Student: What chemical problem does this site on the Methanobrevibacter SseB protein N-terminal domain-containing protein pose for an antibody?

Tutor: It mixes acidic loops with aromatic and aliphatic side chains, so a binder must cover greasy patches while satisfying carboxylates and exposed backbone. All structures and binding changes here are computed, not measured in a lab.

Student: The target sequence is: MEINIEELKKVTLYCPTYKVDDDMNFIAFGDENNFKIAVFTTEEKYEAGYEYLKLDQQEQEYSLYTTDMELFIELAVNDDGFSGLIVNLPEDNMIVDSEKLASLK

The starting antibody Fv is: VH: EVQLVESGPGLVKPSETLSLTCTVSRFSVSSYRWTWIRQPPGKGLEWIGGINTRGYTWYSSWAKSRVTISVDTSKNQFSLKLSSVTAADTAVYYCARGGDLNFLFDLKFDLWGQGTLVTVSS VL: DIQMTQSPSSLSASVGDRVTITCQSIKSDILISYGWYQQKPGKAPKLLIYEASSLQSGVPSRFSGSGSGTDFTLTISSLQPEDFATYYCAGLDYPEGTVTFGQGTKVEIK

How do we tell their residues apart?

Tutor: Antibody residues are labelled heavy or light, and the rest are the target's. Numbering is sequential along each chain. Each trial is compared with the parent sequence, the best design so far.

Student: Does heavy N52E + light E51D make the association less stable?

Tutor: Yes, it is predicted to become far less stable. In the parent sequence, heavy Asn52 in CDR-H2 hydrogen-bonds to the Gln57 backbone and rests against Glu59, while light Glu51 in CDR-L2 touches Gly30. The variant has no reliable pose. A new carboxylate beside Glu59 could be repelled, but either mutation may contribute.

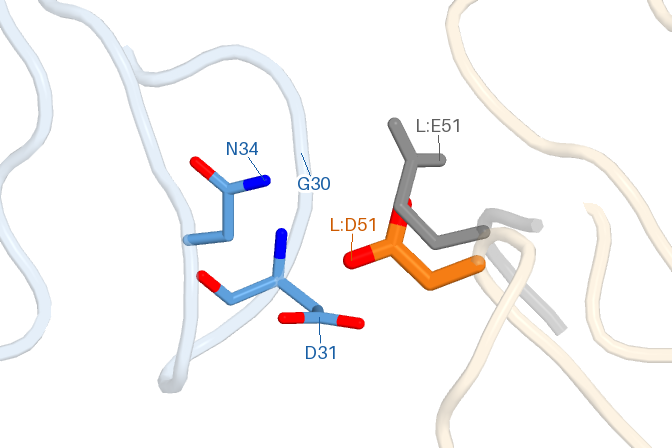
Light E51D, overlaid on the parent pose near Gly30, Asp31 and Asn34, with the old side chain gray, the new one orange and target residues blue. Only one of the repeated predictions is pictured each time, with dashes for its possible hydrogen bonds; the discussion ignores those that don't recur across predictions.

Student: What does light P95K do to binding?

Tutor: It weakens predicted binding. Light Pro95 in CDR-L3 lies against Tyr52. Lysine keeps that contact and adds a hydrogen bond through its backbone, so the contacts don't explain the decline.

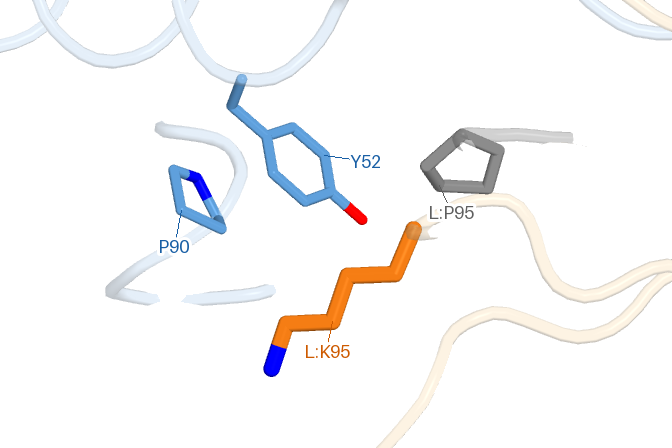
Light P95K with target Tyr52 and Pro90.

Student: Suppose I say heavy R54P would impair recognition. True?

Tutor: True, the prediction is for impaired recognition. Heavy Arg54 in CDR-H2 hydrogen-bonds to the Gln58 backbone and leans on Glu59. With proline, the pose is uncertain. Losing a positive hydrogen-bond donor beside an acidic loop probably matters.

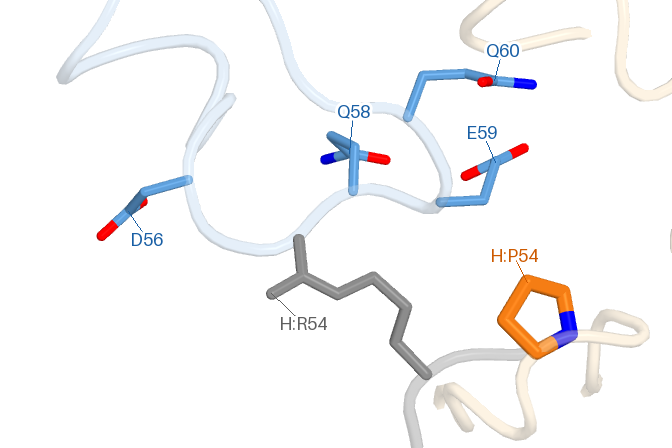
Heavy R54P with target Asp56, Gln58, Glu59 and Gln60.

Student: Would the antibody bind better or worse after heavy R54Y + light S54T?

Tutor: Much worse, by prediction, with no dependable pose. Tyrosine, like proline, removes the charge of heavy Arg54, which fits the same explanation. However, light Ser54 in CDR-L2, which grazes Asp31, changes too, so the blame can't be divided.

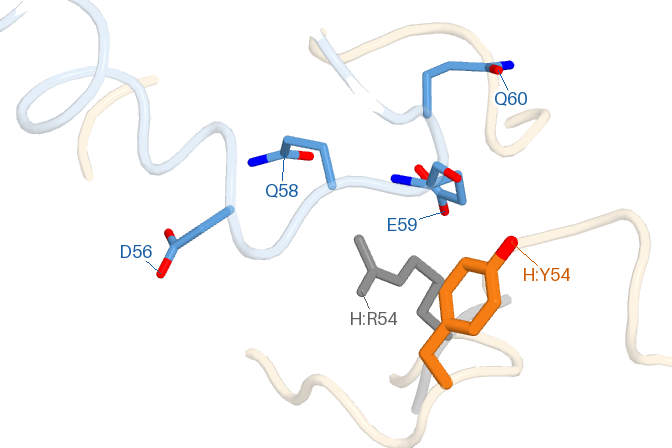
Heavy R54Y, overlaid on the parent pose near Asp56, Gln58 and Glu59.

Student: Does heavy N52D destabilize the association?

Tutor: Yes, the computed association is far less stable, and no convincing pose emerges. Aspartate is nearly the shape of asparagine but swaps the amide for a negative charge. It probably cannot donate the hydrogen bond to the Gln57 backbone, and may repel Glu59.

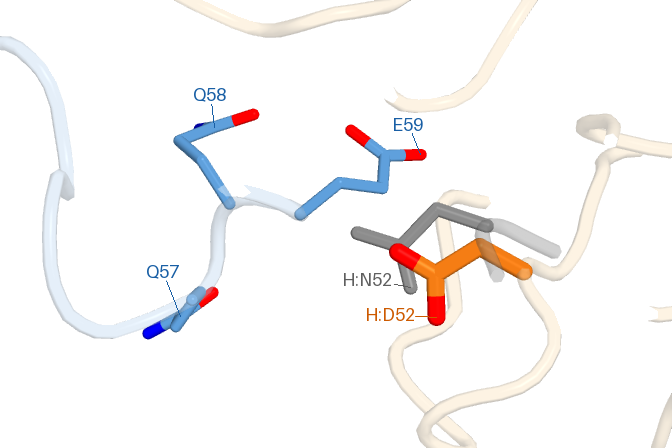
Heavy N52D, overlaid on the parent pose near Gln57, Gln58 and Glu59.

Student: What happens with heavy N52T + light P95V?

Tutor: Predicted binding weakens greatly, and the antibody cannot be placed with confidence. Threonine is neutral, so charge may not be everything at heavy position 52; the amide's reach toward Gln57 could matter. Valine also replaces the proline against Tyr52, which confounds that reading.

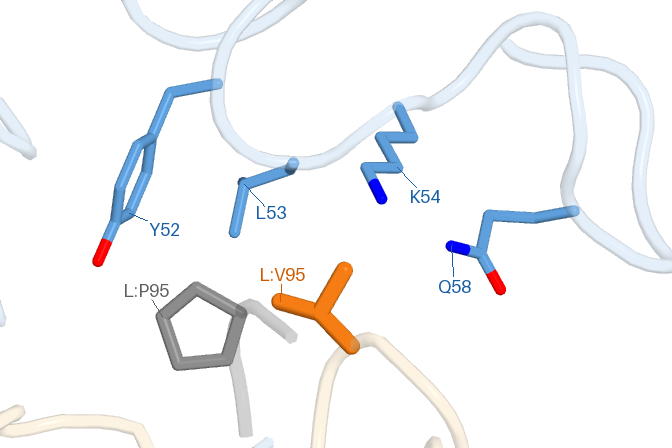
Light P95V with target Tyr52, Leu53, Lys54 and Gln58.

Student: Heavy D106Q + light D29N would impair recognition. True?

Tutor: Not true; predicted recognition improves greatly, and this becomes the parent sequence. Neither aspartate had a steady target contact. Heavy Gln106 in CDR-H3 now hydrogen-bonds to the Gly30 backbone, while light Asn29 in CDR-L1 still makes no lasting contact. Heavy Leu104 gains a backbone-to-backbone bond with Ala28, and heavy Phe105 meets Phe29. Light Tyr94 shifts from Phe29 to Tyr52, and heavy Thr53 loses its backbone bond to Glu59. Shedding two negative charges plausibly suits this acidic target, though neither mutation is isolated.

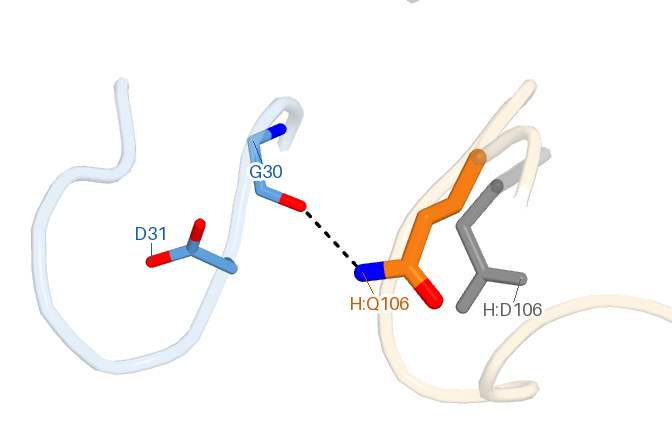
Heavy D106Q with target Gly30 and Asp31.

Student: Better or worse after heavy N102K?

Tutor: Better, according to the prediction, so the lysine is carried forward. Both residues at this CDR-H3 position only brush Tyr18 and Ala28, so direct contacts don't account for the gain. General attraction to a negatively charged target is one possibility.

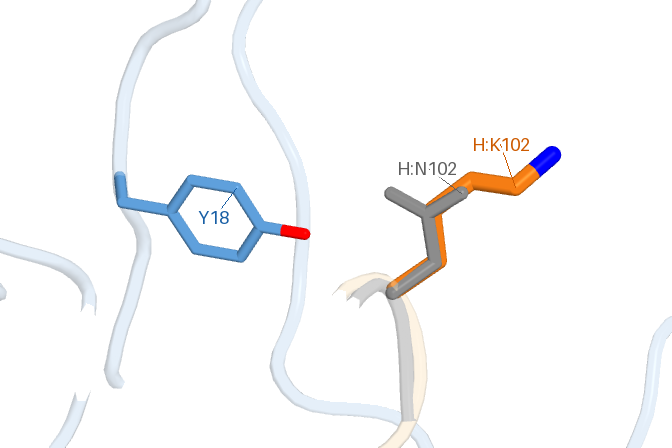
Heavy N102K with target Tyr18.

Student: Does heavy Y56P + heavy F103P make the association less stable?

Tutor: Yes, far less stable in the prediction. Heavy Tyr56 in CDR-H2 rests on Gln57, and heavy Phe103 in CDR-H3 covers Ala28, Gly30, Asp31 and Glu32. The variant yields no trustworthy pose. Prolines remove both broad rings and constrain both backbones, and either effect could be costly.

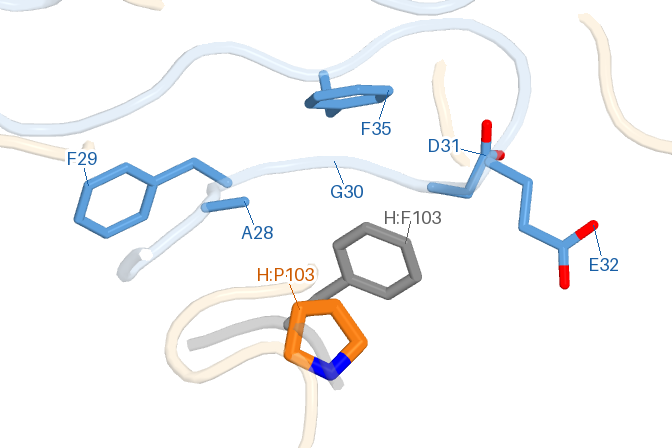
Heavy F103P with target Ala28 through Glu32 and Phe35.

Student: What does light S54I + light Y94L do to binding?

Tutor: Nothing notable; predicted binding holds steady, and the parent sequence stays. Light Ser54 has a hydrogen bond to Asp31, which isoleucine exchanges for simple packing. Light Tyr94 in CDR-L3 touches Phe29, Tyr52 and Leu53, whereas leucine keeps only Tyr52. Neighbors may compensate: light Ile32 reaches Phe29, light Tyr50 bonds to Asp31 and heavy Trp58 meets Gln58, although light Glu51 leaves Asp31.

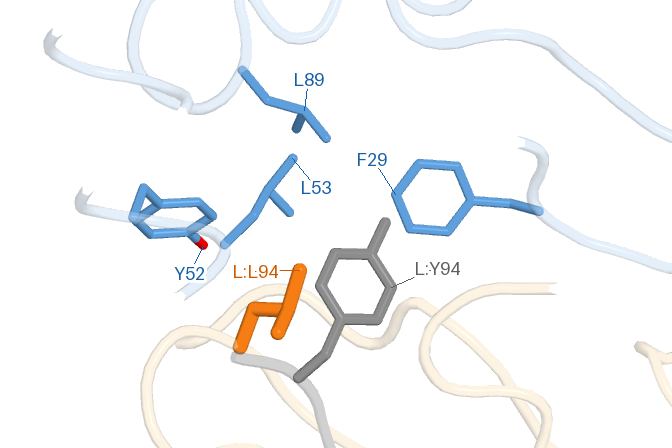
Light Y94L with target Phe29, Tyr52, Leu53 and Leu89.

Student: Light N29D + light P95Q would impair recognition. True?

Tutor: Not true; computed recognition stays about level, and neither mutation is kept. Light position 29 loses a faint touch on Tyr52. Light Gln95 rests on Tyr52 as proline does and adds a bond from its backbone to Lys54, while light Glu51 slips off Asp31. Tolerating the restored aspartate hints that heavy D106Q drove the earlier gain, unless these two mutations offset each other.

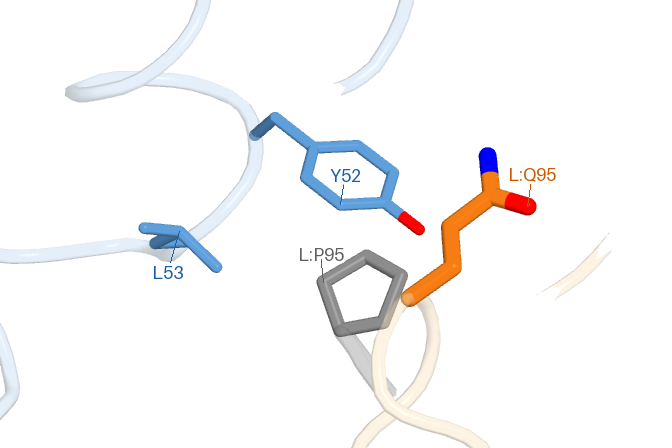
Light P95Q with target Tyr52 and Leu53.

Student: Would it bind better or worse after heavy F105G + light G97Q?

Tutor: Better in the prediction, and both join the parent sequence. Heavy Phe105 only skims Phe29, Leu53 and Gln58, and glycine has no steady contact. In CDR-L3, light Gln97 brushes Lys54 and Gln58, where glycine offered nothing lasting. Light Tyr94 gains hydrogen bonds to Gln58 and the Leu53 backbone. Removing an underused ring may let that tyrosine settle, but the credit belongs to the pair.

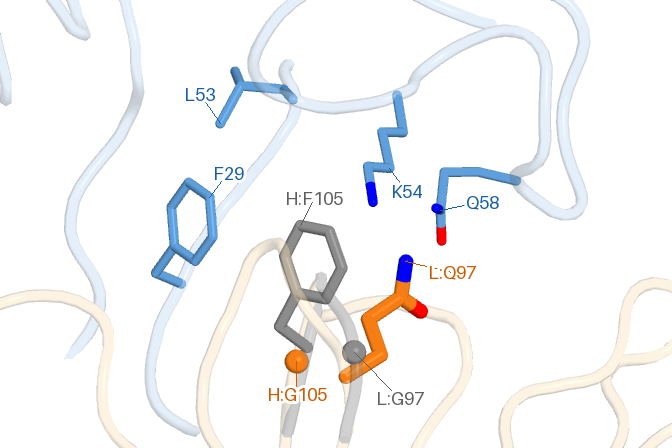
Heavy F105G + light G97Q with target Phe29, Leu53, Lys54 and Gln58.

Student: Is the association less stable with heavy T53R + heavy F103S?

Tutor: Yes, its predicted stability falls sharply. Arginine in CDR-H2 lies against Glu59 just as threonine does. Heavy Phe103, however, spans Ala28, Gly30, Asp31, Glu32 and Phe35, while serine hardly reaches Ala28. Heavy Leu104 also loses its backbone bond to Ala28. New bonds from heavy Arg33 to Gln58 and the heavy Lys102 backbone to Tyr18 don't make up the difference. The missing ring is the likelier cause, though unproven.

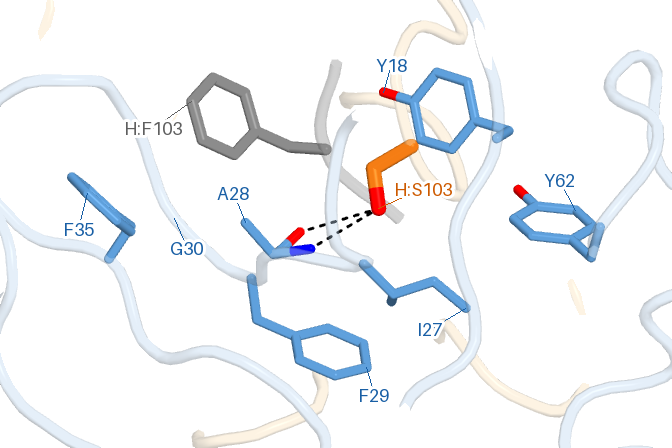
Heavy F103S with target Ala28, Phe29, Gly30 and Phe35.

Student: What does heavy L104G + light L31I do to binding?

Tutor: It greatly weakens predicted binding. Glycine preserves the backbone bond to Ala28 but gives up the leucine's packing against Ile27, Phe29 and Gln58. In CDR-L1, isoleucine retains the contacts of light Leu31 with Phe29 and Leu89, and the light Pro95 backbone gains a bond to Lys54. I infer that the lost hydrophobic bulk in CDR-H3 is the main cost.

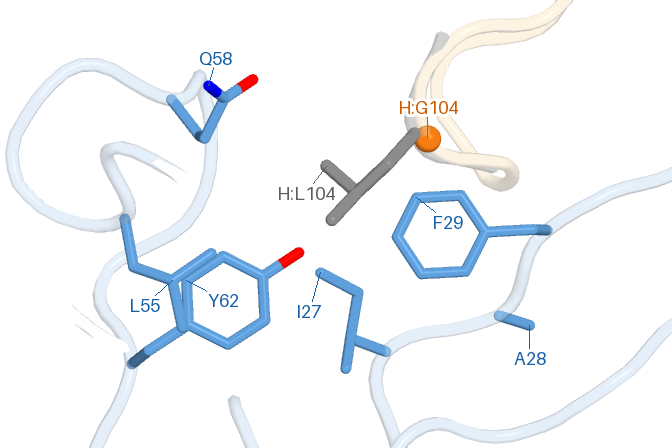
Heavy L104G with target Ile27, Ala28, Phe29 and Gln58.

Student: Heavy N52L + heavy Y56P would impair recognition. True?

Tutor: True, modelled recognition is severely impaired. Leucine touches Gln58 but loses the asparagine's Gln57 backbone bond and Glu59 contact. Proline, like tyrosine, still meets Gln57. Heavy Arg33 in CDR-H1 loses its salt bridge to Glu59, and heavy Thr53 comes off that residue, though heavy Arg54 gains a bond to its backbone. The asparagine may organize this polar network, which would fit every replacement tried there.

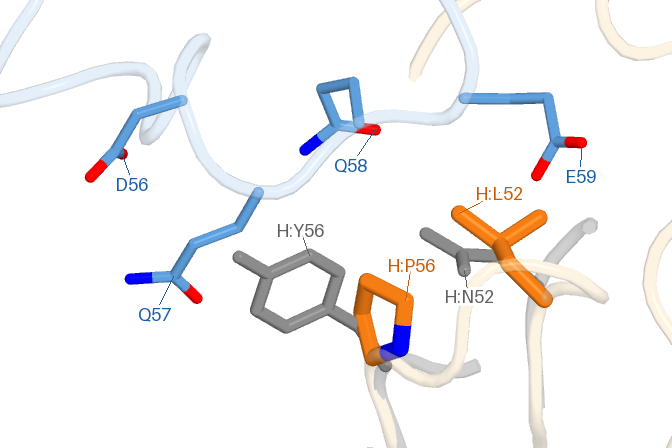
Heavy N52L + heavy Y56P with target Asp56, Gln57, Gln58 and Glu59.

Student: Better or worse after light E51D + light S54Q?

Tutor: Worse, the prediction suggests. Light Asp51 keeps the glutamate's contacts with Gly30 and Asp31 and adds a bond to the Asp31 backbone, but brings its negative charge close to that acid. Light Gln54 still touches Asp31, yet trades serine's hydrogen bond there for one to Asn33. Repulsion may outweigh the new bonds.

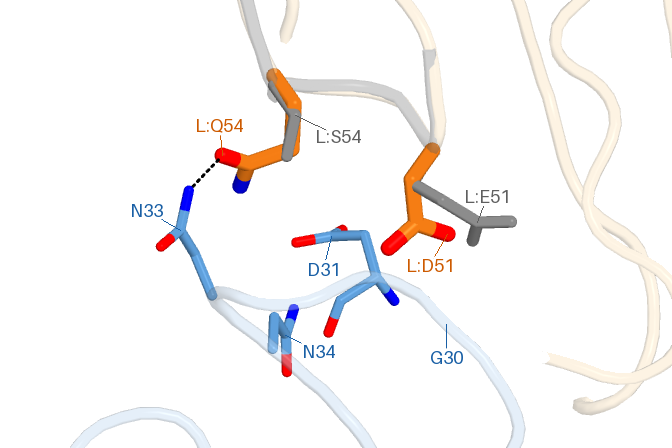
Light E51D + light S54Q with target Gly30, Asp31, Asn33 and Asn34.

Student: Does heavy Q106T + light P95W make the association less stable?

Tutor: Yes, it is expected to be far less stable. Threonine keeps the glutamine's bond to the Gly30 backbone. Light Pro95 nestles against Tyr52, Leu53 and Lys54, but tryptophan meets only Tyr52. Heavy Arg54 loses a bond to the Asp56 backbone, while heavy Thr53 regains its bond to Glu59. The large ring may fit poorly, though threonine could contribute.

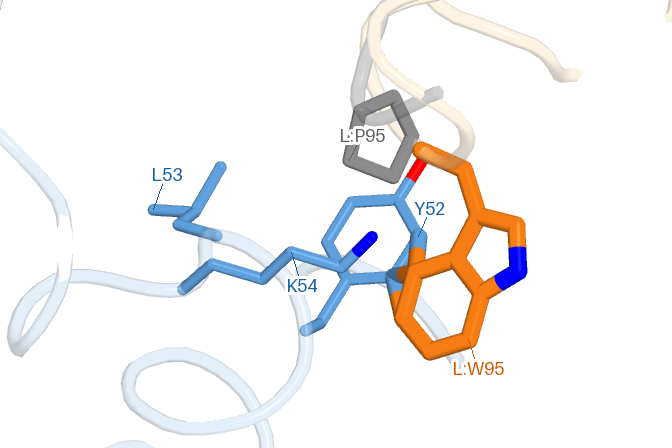
Light P95W with target Tyr52, Leu53 and Lys54.

Student: What does heavy F103L + light L31A do to binding?

Tutor: Predicted binding weakens greatly, leaving no credible pose. Leucine lacks the flat face that heavy Phe103 spreads over the loop around Gly30, and alanine probably cannot replace light Leu31 against Phe29 and Leu89. Either loss could be responsible.

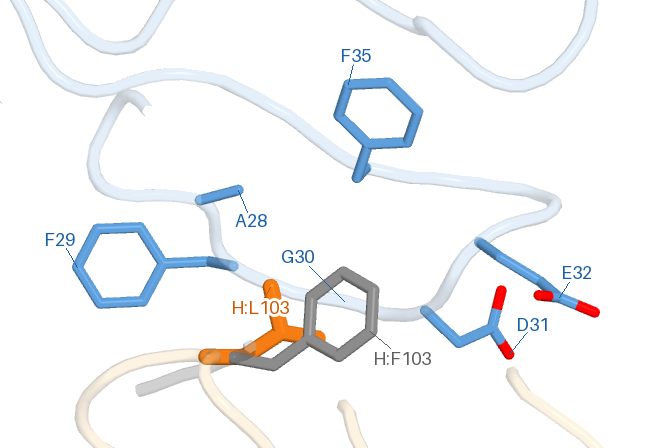
Heavy F103L with target Ala28 through Glu32 and Phe35.

Student: Which design comes out best overall?

Tutor: The one carrying heavy N102K + heavy F105G + heavy D106Q + light D29N + light G97Q. It is predicted to bind far better than the start, with a confidently modelled interface.

Its sequence is: VH: EVQLVESGPGLVKPSETLSLTCTVSRFSVSSYRWTWIRQPPGKGLEWIGGINTRGYTWYSSWAKSRVTISVDTSKNQFSLKLSSVTAADTAVYYCARGGDLKFLGQLKFDLWGQGTLVTVSS VL: DIQMTQSPSSLSASVGDRVTITCQSIKSNILISYGWYQQKPGKAPKLLIYEASSLQSGVPSRFSGSGSGTDFTLTISSLQPEDFATYYCAGLDYPEQTVTFGQGTKVEIK

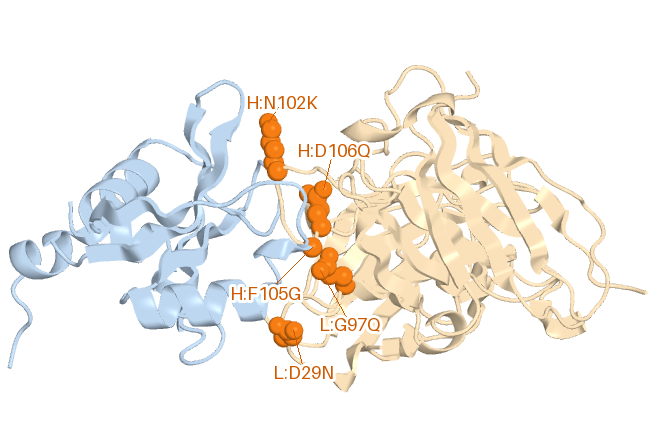
The whole final complex, with the target pale blue, the antibody pale orange and side chains that differ from the start as orange spheres.

Student: So what does this target want from a binder?

Tutor: Around Gln57 to Glu59, the predictions favor positive charge and hydrogen-bond donors: heavy Arg33 for the salt bridge, with heavy Asn52 and Arg54 bonding to backbone. Around Ala28 to Phe35, they favor the ring of heavy Phe103, the aliphatic bulk of heavy Leu104 and light Leu31, and a neutral donor such as heavy Gln106 toward Gly30. Near Tyr52 and Leu53, light Tyr94 and Pro95 serve well, although leucine and glutamine, respectively, are tolerated in the pairs tried. Lysine is favored at heavy position 102, as is glycine at heavy 105 together with glutamine at light 97.

They disfavor bringing acids close to Glu59 or Asp31, replacing heavy Asn52 or Arg54, shrinking the hydrophobic anchors, and lysine or perhaps tryptophan at light position 95. Much of this rests on paired mutations, so the individual preferences remain inferences.